# Interface mutations in a minibinder against a CheY-like receiver domain

The binder covers a largely helical surface of its target, a bacterial CheY protein or CheY-like receiver domain. Nonpolar side chains form the middle of this surface, and acidic ones border it.

Target sequence: MKKKVNCILLIDDDEPTNYLHQILLEDMDIADEIIAMQNAEEALEFLKSEEEGEHPQPDIIFLDINMPVMNGWEFLEEYNKLPISQKGKHVMIMLTTSVNPDDKHKANQDGIVQDFINKPLEESVVRKIVGEFF

Starting binder sequence: MSEEEKKRIIKALYGLLRATFKLRMKVMKLYKAAGGKSPDLKEMAETLMTMIENIMEMIKEVSQ

Co-folded model of the target and the binder:
């Protein structure tokens, strides 16, 4: 089967969580490339970076909320300030240990976040996201 | 505990984490194939998730 996405970016300060999510996504064979980063500042620098005149274009970004120094909400604030050339057309999915109405409402305010889901990722949830947007 | 011993233990814990997570993925696939209603398979998957969480906590503790 042809892979539906080229690149998935995982942003989570918890190294074991990134490791498990990489294993899941590899087992699903759903993307050509899986990139994991352990902090939000590193992820912003990655998105701003340039190779051969192009910025990275992850198809899906899985973004953890609770990170030290710059949390997921602060990342979204900085992400929103980026010029269009650096933002691309990412499907932004926020991850949390517990979905609550206030956080879900906040995530929906500016249309940047496409979904707000529980950790850890499950195969059925990833397939739903890919099916909906790709 | 020496830094070399810490590295060996962490590597082993990641190996255990990978194996346990892959086992849970197999249980979940069987659970779905069985119609998504097997209490025994659901319980197995939940137990494996608890084990996964414990291993992740152990990695954090050794890493400190």
């Amino acid at each position: 089967m042809k892979k539906k996405v080229n690149c998935i970016l995982l942003i989570d300060d918890d190294e074991p969580t990134n490791y498990l999510h990489q294993i899941l996504l590899e087992d699903m064979d759903i993307a050509d490339e899986i990139i994991a980063m352990q902090n939000a500042e590193e992820a912003l620098e990655f998105l701003k970076s340039e190779e051969e005149g192009e910025h990275p274009q992850p198809d899906i970004i899985f973004l953890d909320i609770n990170m030290p120094v710059m949390n997921g909400w602060e990342f979204l604030e900085e992400y929103n300030k980026l010029p269009i050339s650096q933002k691309g057309k990412h499907v932004m999915i926020m991850l949390t240990t517990s979905v609550n109405p206030d956080d879900k409402h906040k995530a929906n305010q500016d249309g940047i976040v496409q979904d707000f889901i529980n950790k850890p990722l499950e195969e059925s949830v990833v397939r739903k996201i890919v099916g909906e947007f790709f | 505990m020496s830094e070399e011993e810490k590295k060996r233990i962490i590597k082993a814990l990641y190996g255990l984490l990978r194996a346990t997570f892959k086992l849970r993925m197999k249980v979940m696939k069987l659970y779905k194939a069985a119609g998504g209603k097997s209490p025994d398979l659901k319980e197995m998957a939940e137990t494996l998730m608890t084990m996964i969480e414990n291993i992740m906590e152990m990695i954090k503790e050794v890493s400190q």

The binder has 64 residues. Its first helix lies along the target from Glu15 to Asp27 and also reaches Glu122, while its second meets target Asp14, Pro16, Thr17, Leu20 and Pro120. All structures and effects described here are computed predictions, and binding has not been measured.

Every mutation is in the binder. Each design is made from and compared with the working design, the best one so far, which is initially the starting sequence.

## Met25Lys + Lys60Met

Met25, in the first helix, rests against target Leu24 and Asp27, and Lys60, in the second, forms a salt bridge with target Asp14. Changing both is predicted to be strongly deleterious, and the binder can no longer be placed reliably. A charge introduced beside a leucine and the removal of an ion pair are both plausible causes.

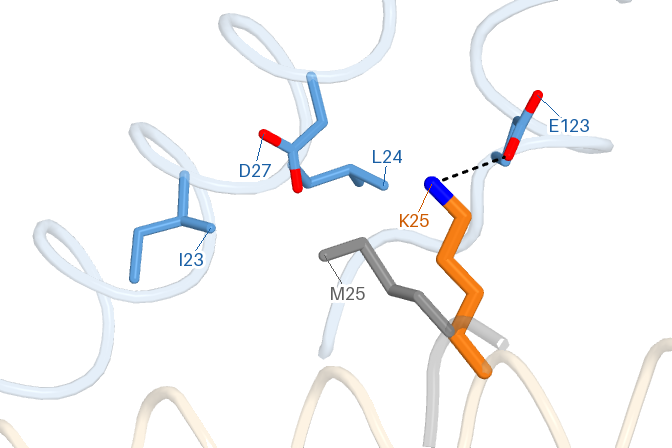
Met25Lys is shown with the old side chain in gray, the new one in orange, and target Ile23, Leu24, Asp27 and Glu123 in blue. Only one of the repeated predictions is pictured each time, with dashes for its possible hydrogen bonds; the text counts only contacts that most of the models share.

## Phe21Ile + Ile59Glu

Phe21 of the first helix covers target Leu20, Ile23 and Leu24, while Ile59 of the second touches target Pro16. The predicted effect is strongly deleterious, with no dependable binding geometry. The β-branched isoleucine may fit the patch poorly, and glutamate may lose hydration against proline without gaining a polar partner.

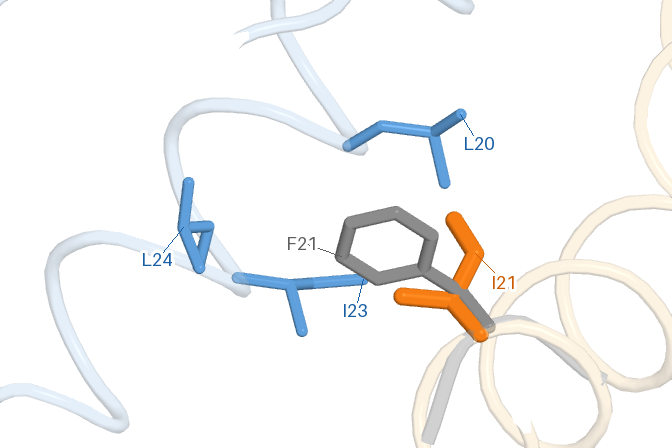
Phe21Ile is superimposed on the earlier design's pose, beside target Leu20, Ile23 and Leu24.

## Arg18Val + Phe21Ser

Arg18 lies across target Tyr19 and Ile23, one helical turn from Phe21 and its nonpolar contacts. This pair of mutations is predicted to be strongly deleterious. The arrangement of the complex becomes uncertain, possibly because shortening both side chains leaves too little to cover the target helix.

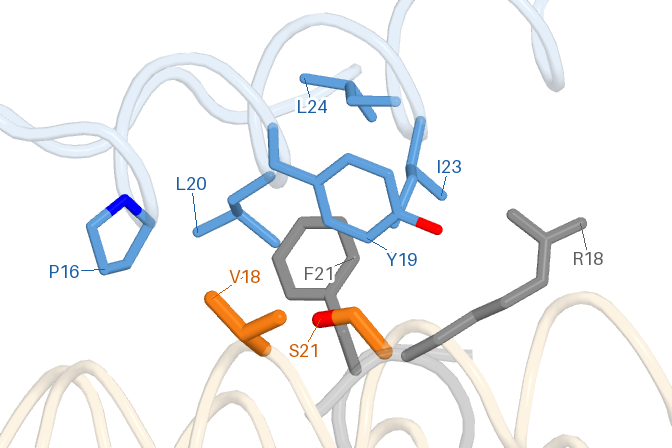
Arg18Val and Phe21Ser appear with target Pro16, Tyr19, Leu20, Ile23 and Leu24.

## Lys60Arg

Here only Lys60, the partner of target Asp14, changes. The mutation is predicted to be beneficial and enters the working design. Arg60 makes the same salt bridge, so the gain does not come from a new partner. Arginine's longer reach and flat guanidinium group may offer better hydrogen-bonding geometry to the carboxylate.

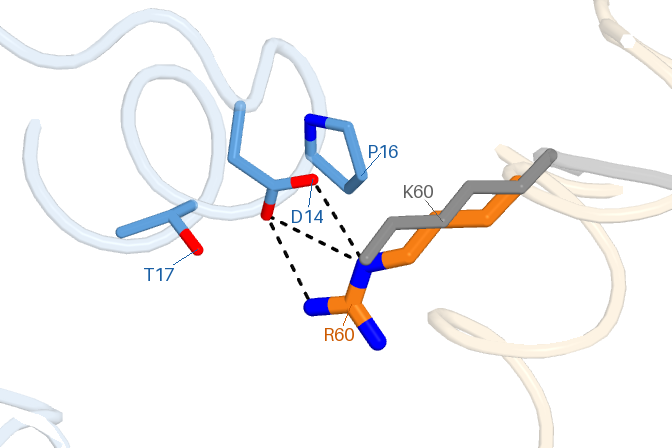
Lys60Arg is shown near target Asp14, Pro16 and Thr17.

## Met56Gly

Met56 extends from the second helix onto target Pro16, Thr17 and Leu20. Its replacement with glycine is predicted to be strongly deleterious. Gly56 only grazes target Pro16, which binder Leu17 now also contacts. Removing the side chain probably leaves a gap in the interface, and glycine may destabilize the helix as well.

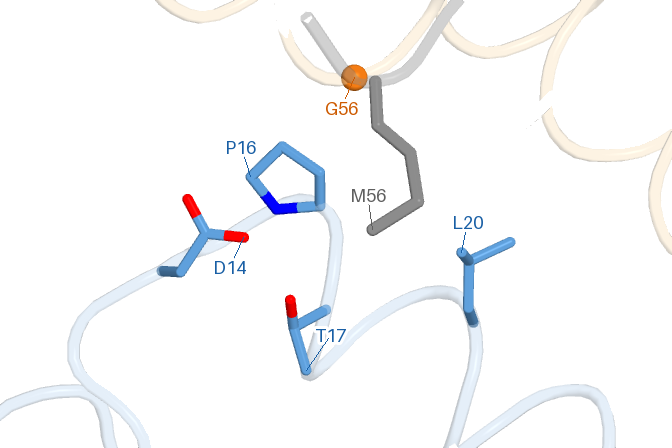
Met56Gly appears with target Asp14, Pro16, Thr17 and Leu20.

## Leu17Asp

Leu17, in the first helix, sits against target Leu20. Aspartate here is predicted to be strongly deleterious, and no well-defined complex emerges. The likely reason is the cost of stripping water from a carboxylate to press it against a hydrocarbon side chain.

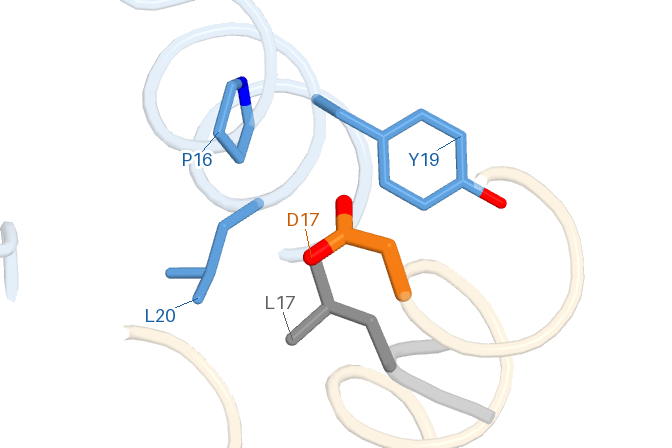
Leu17Asp is overlaid on the earlier design's pose, with target Pro16, Tyr19 and Leu20.

## Ala19Val + Glu43Ala

Neither Ala19 in the first helix nor Glu43 in the second makes a consistent contact with the target. The combination is predicted to be neutral and is not retained. The new residues also stay off the interface, which probably explains the tolerance. Binder Met49 loses its contact with target Pro120 at no evident cost.

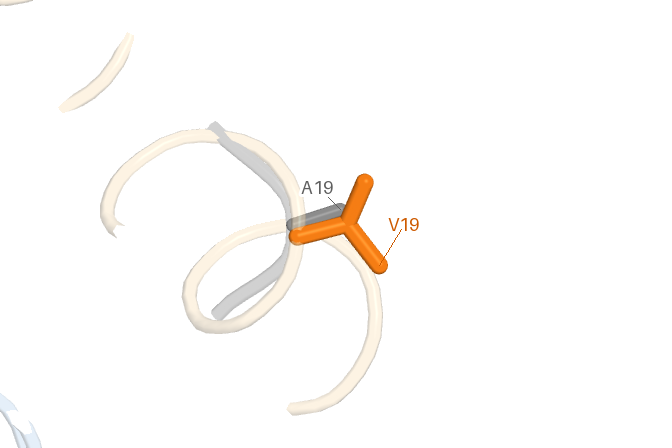
Ala19Val is shown with no target residue near enough to draw.

## Leu17Val + Arg60Lys

This design shortens Leu17, which touches target Leu20, and returns Arg60, paired with target Asp14, to lysine. Together the mutations are predicted to be strongly deleterious. Lys60 keeps the salt bridge, but Val17 contacts target Tyr19 instead of Leu20, and binder Met56 also loses touch with that leucine. The reversion gives up an earlier gain, and poorer coverage of target Leu20 probably adds to the loss.

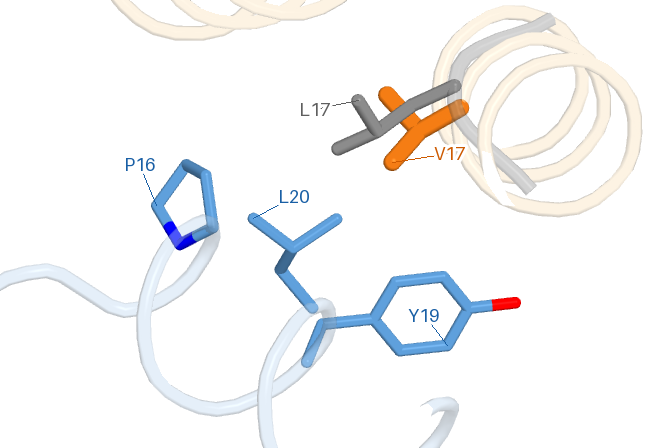
Leu17Val is shown beside target Pro16, Tyr19 and Leu20.

## Tyr14Lys

Tyr14 of the first helix spans target Glu15, Pro16 and Tyr19. Lysine is predicted to be strongly deleterious, leaving the binder's position unresolved. Although its charge complements the glutamate, its thin, flexible chain probably cannot replace the broad packing surface of an aromatic ring.

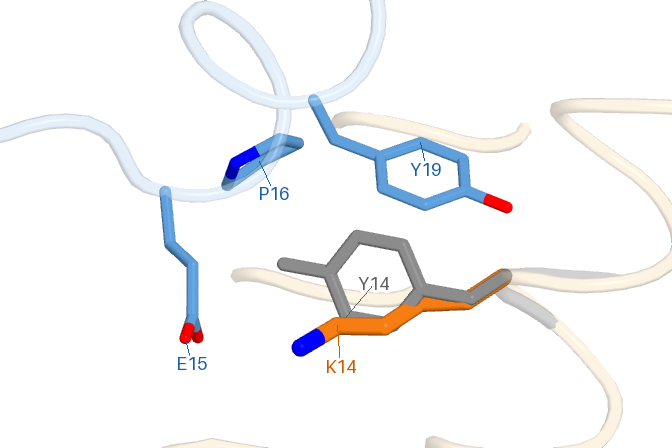
Tyr14Lys is placed on the earlier design's pose, next to target Glu15, Pro16 and Tyr19.

## Arg18Glu + Arg60Met

Arg18 leans on target Tyr19 and Ile23, and Arg60 pairs with target Asp14. Replacing both arginines is predicted to be strongly deleterious. Glu18 hydrogen-bonds to target Tyr19 and still touches Ile23, while Met60 settles against target Pro16. These contacts apparently cannot offset the missing salt bridge and a more negative binder facing an acidic surface.

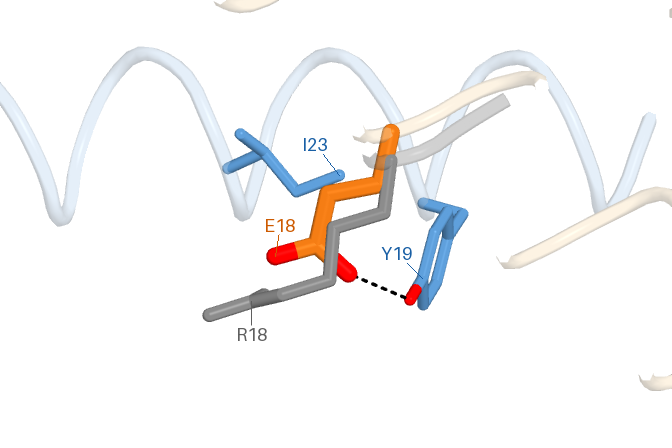
Arg18Glu appears with target Tyr19 and Ile23.

## Met56Lys

Met56, in contact with target Pro16, Thr17 and Leu20, becomes a charged residue of similar length. The change is predicted to be deleterious, though less so than glycine. Lys56 retains target Pro16 and hydrogen-bonds to Thr17, but no longer covers Leu20. Its aliphatic stem seems to replace only part of the methionine's packing.

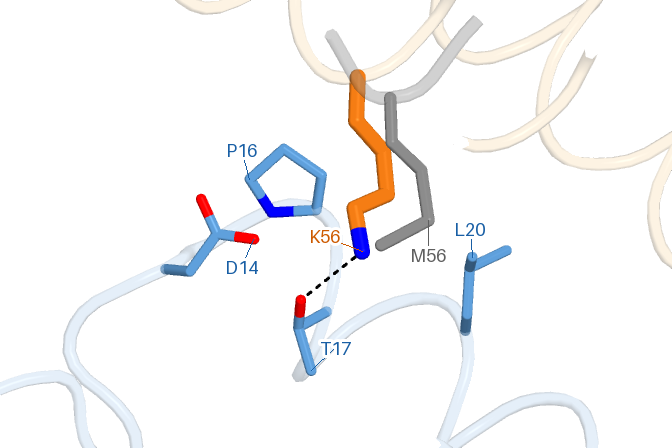
Met56Lys is shown with target Asp14, Pro16, Thr17 and Leu20.

## Lys29His + Arg60Tyr

Lys29, late in the first helix, forms a salt bridge with target Asp27, as Arg60 does with target Asp14. The predicted effect of these mutations is deleterious. His29 hydrogen-bonds to target Glu123, Tyr60 finds no stable partner, and binder Met56 loses target Leu20. The new hydrogen bond is probably a poor exchange for the ion pairs and packing.

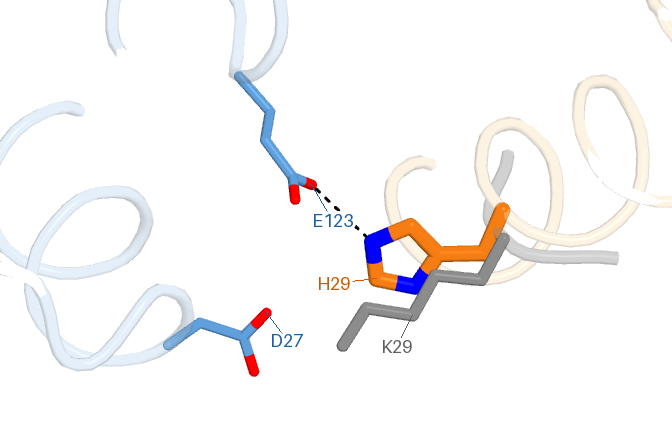
Lys29His appears beside target Asp27 and Glu123.

## Lys29Met + Arg60Met

The same partners of target Asp27 and Asp14 now both become methionine. This design is predicted to be strongly deleterious. Met29 makes no lasting contact, Met60 touches target Pro16, and binder Lys22 takes over the salt bridge to target Asp27. Length without charge appears insufficient at one or both positions, even with that compensation.

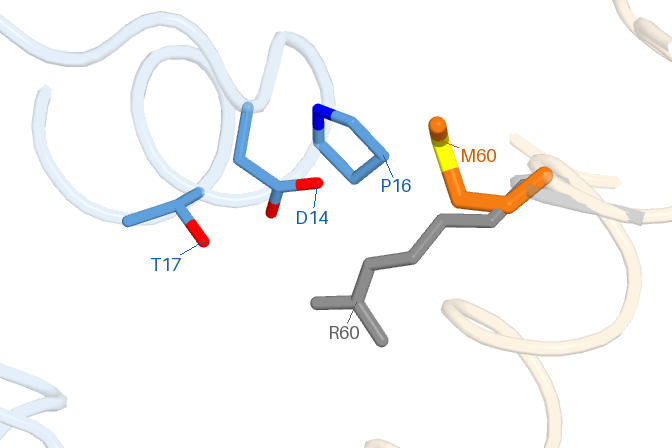
Arg60Met is shown near target Asp14, Pro16 and Thr17.

## Ile9Thr + Lys29Arg

Ile9, early in the first helix, has no regular target contact, whereas Lys29 pairs with target Asp27. The combination is predicted to be beneficial, and both mutations join the working design. Arg29 bridges target Asp27 and Glu123, while Thr9 remains outside the interface. The extended charge pairing is the likelier source of the gain, but neither mutation is tested alone.

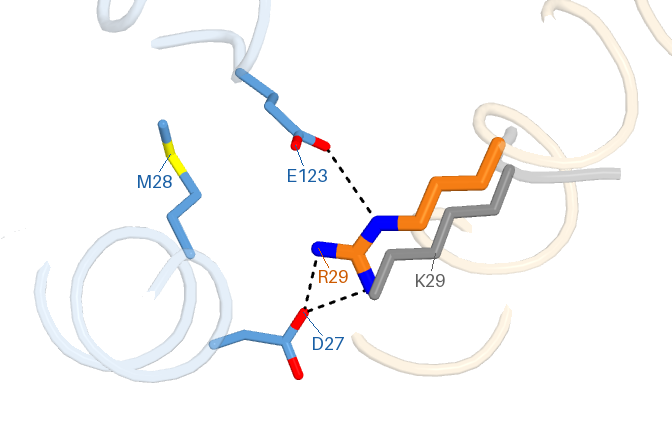
Lys29Arg appears with target Asp27, Met28 and Glu123.

## Tyr14Met + Arg29Tyr

Tyr14 covers target Glu15, Pro16 and Tyr19, and Arg29 links target Asp27 and Glu123. Substituting both is predicted to be strongly deleterious. Met14 keeps target Glu15 and Tyr19 but loses Pro16, Tyr29 disengages, and the salt bridge from binder Arg24 to target Glu122 disappears. Losses at both ends of the first helix's contact strip may contribute.

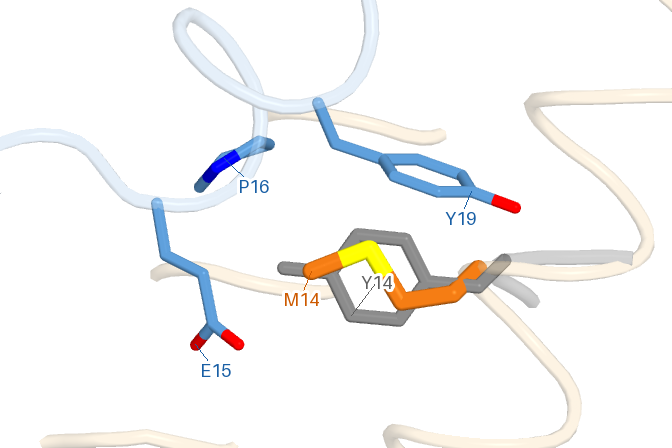
Tyr14Met is shown beside target Glu15, Pro16 and Tyr19.

## Phe21Gln

Phe21, lying over target Leu20, Ile23 and Leu24, is exchanged for a polar residue. Glutamine is predicted to be beneficial and is carried into the working design. It gives up target Leu24 but still lies against Leu20 and Ile23, and it adds a hydrogen bond to the Leu20 backbone. A polar group probably suits this nonpolar patch because it finds a main-chain partner while the rest of the side chain continues to pack.

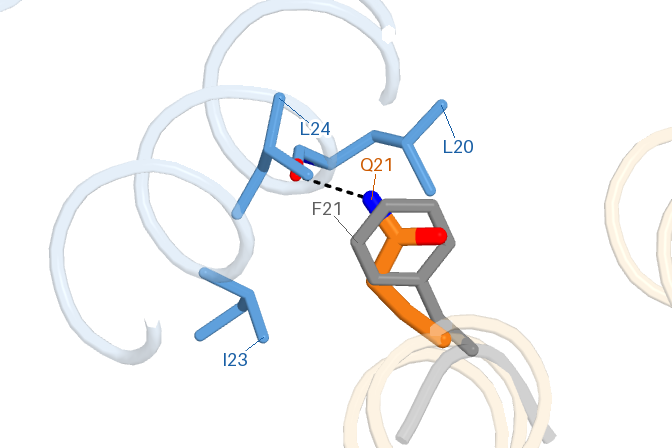
Phe21Gln appears with target Leu20, Ile23 and Leu24.

## Gln21Val + Arg60Glu

Gln21 contacts target Leu20 and Ile23 and supplies the backbone hydrogen bond, while Arg60 pairs with target Asp14. These mutations are predicted to be strongly deleterious. Val21 keeps the nonpolar contacts without the hydrogen bond, Glu60 has no persistent partner, and binder Leu17 loses target Leu20. Repulsion between Glu60 and the target aspartate may compound the changes at the center.

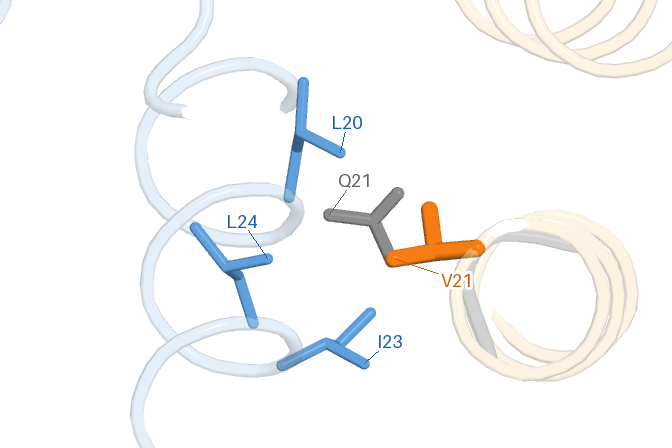
Gln21Val is shown with target Leu20, Ile23 and Leu24.

## Ile9Thr + Phe21Gln + Lys29Arg + Lys60Arg

The best design of the series carries these four mutations and is predicted to be far better than the starting sequence, with a confidently modelled interface.

Final binder sequence: MSEEEKKRTIKALYGLLRATQKLRMKVMRLYKAAGGKSPDLKEMAETLMTMIENIMEMIREVSQ

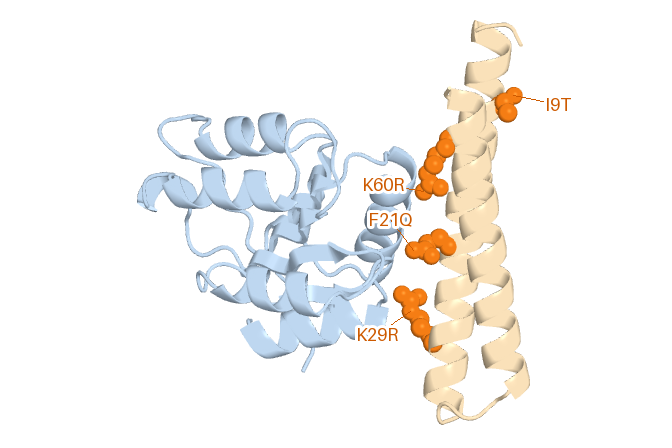
The whole final complex is shown with the target in pale blue, the binder in pale orange, and side chains that differ from the start as orange spheres.

## What the target wants from a binder

The predictions favor close coverage of target Pro16, Tyr19, Leu20 and Ile23. Single mutations support an aromatic ring at binder position 14, a nonpolar residue such as leucine at 17, and a long, uncharged methionine at 56. At position 21, glutamine is preferred to phenylalanine, apparently because it combines packing with a backbone hydrogen bond. Binder Met25, Ile52 and Ile59 extend the nonpolar face, although their individual contributions are not isolated.

Around this center, the predictions favor positive side chains facing the target's acids. Arginine is preferred to lysine at binder position 60, opposite target Asp14, and probably at 29, opposite target Asp27 and Glu123. In the final model, binder Arg18 also pairs with target Glu26 while lying across Tyr19 and Ile23, and binder Arg24 pairs with target Glu122.

The predictions disfavor the charges tried at binder positions 14, 17 and 56, as well as removal of the side chain at 56. Every design lacking the positive charge at 18, 29 or 60 also fares worse, though always with a second mutation present. The favored binder thus keeps the center covered, gives any polar group there a hydrogen-bond partner, and meets the acidic border with long, basic side chains.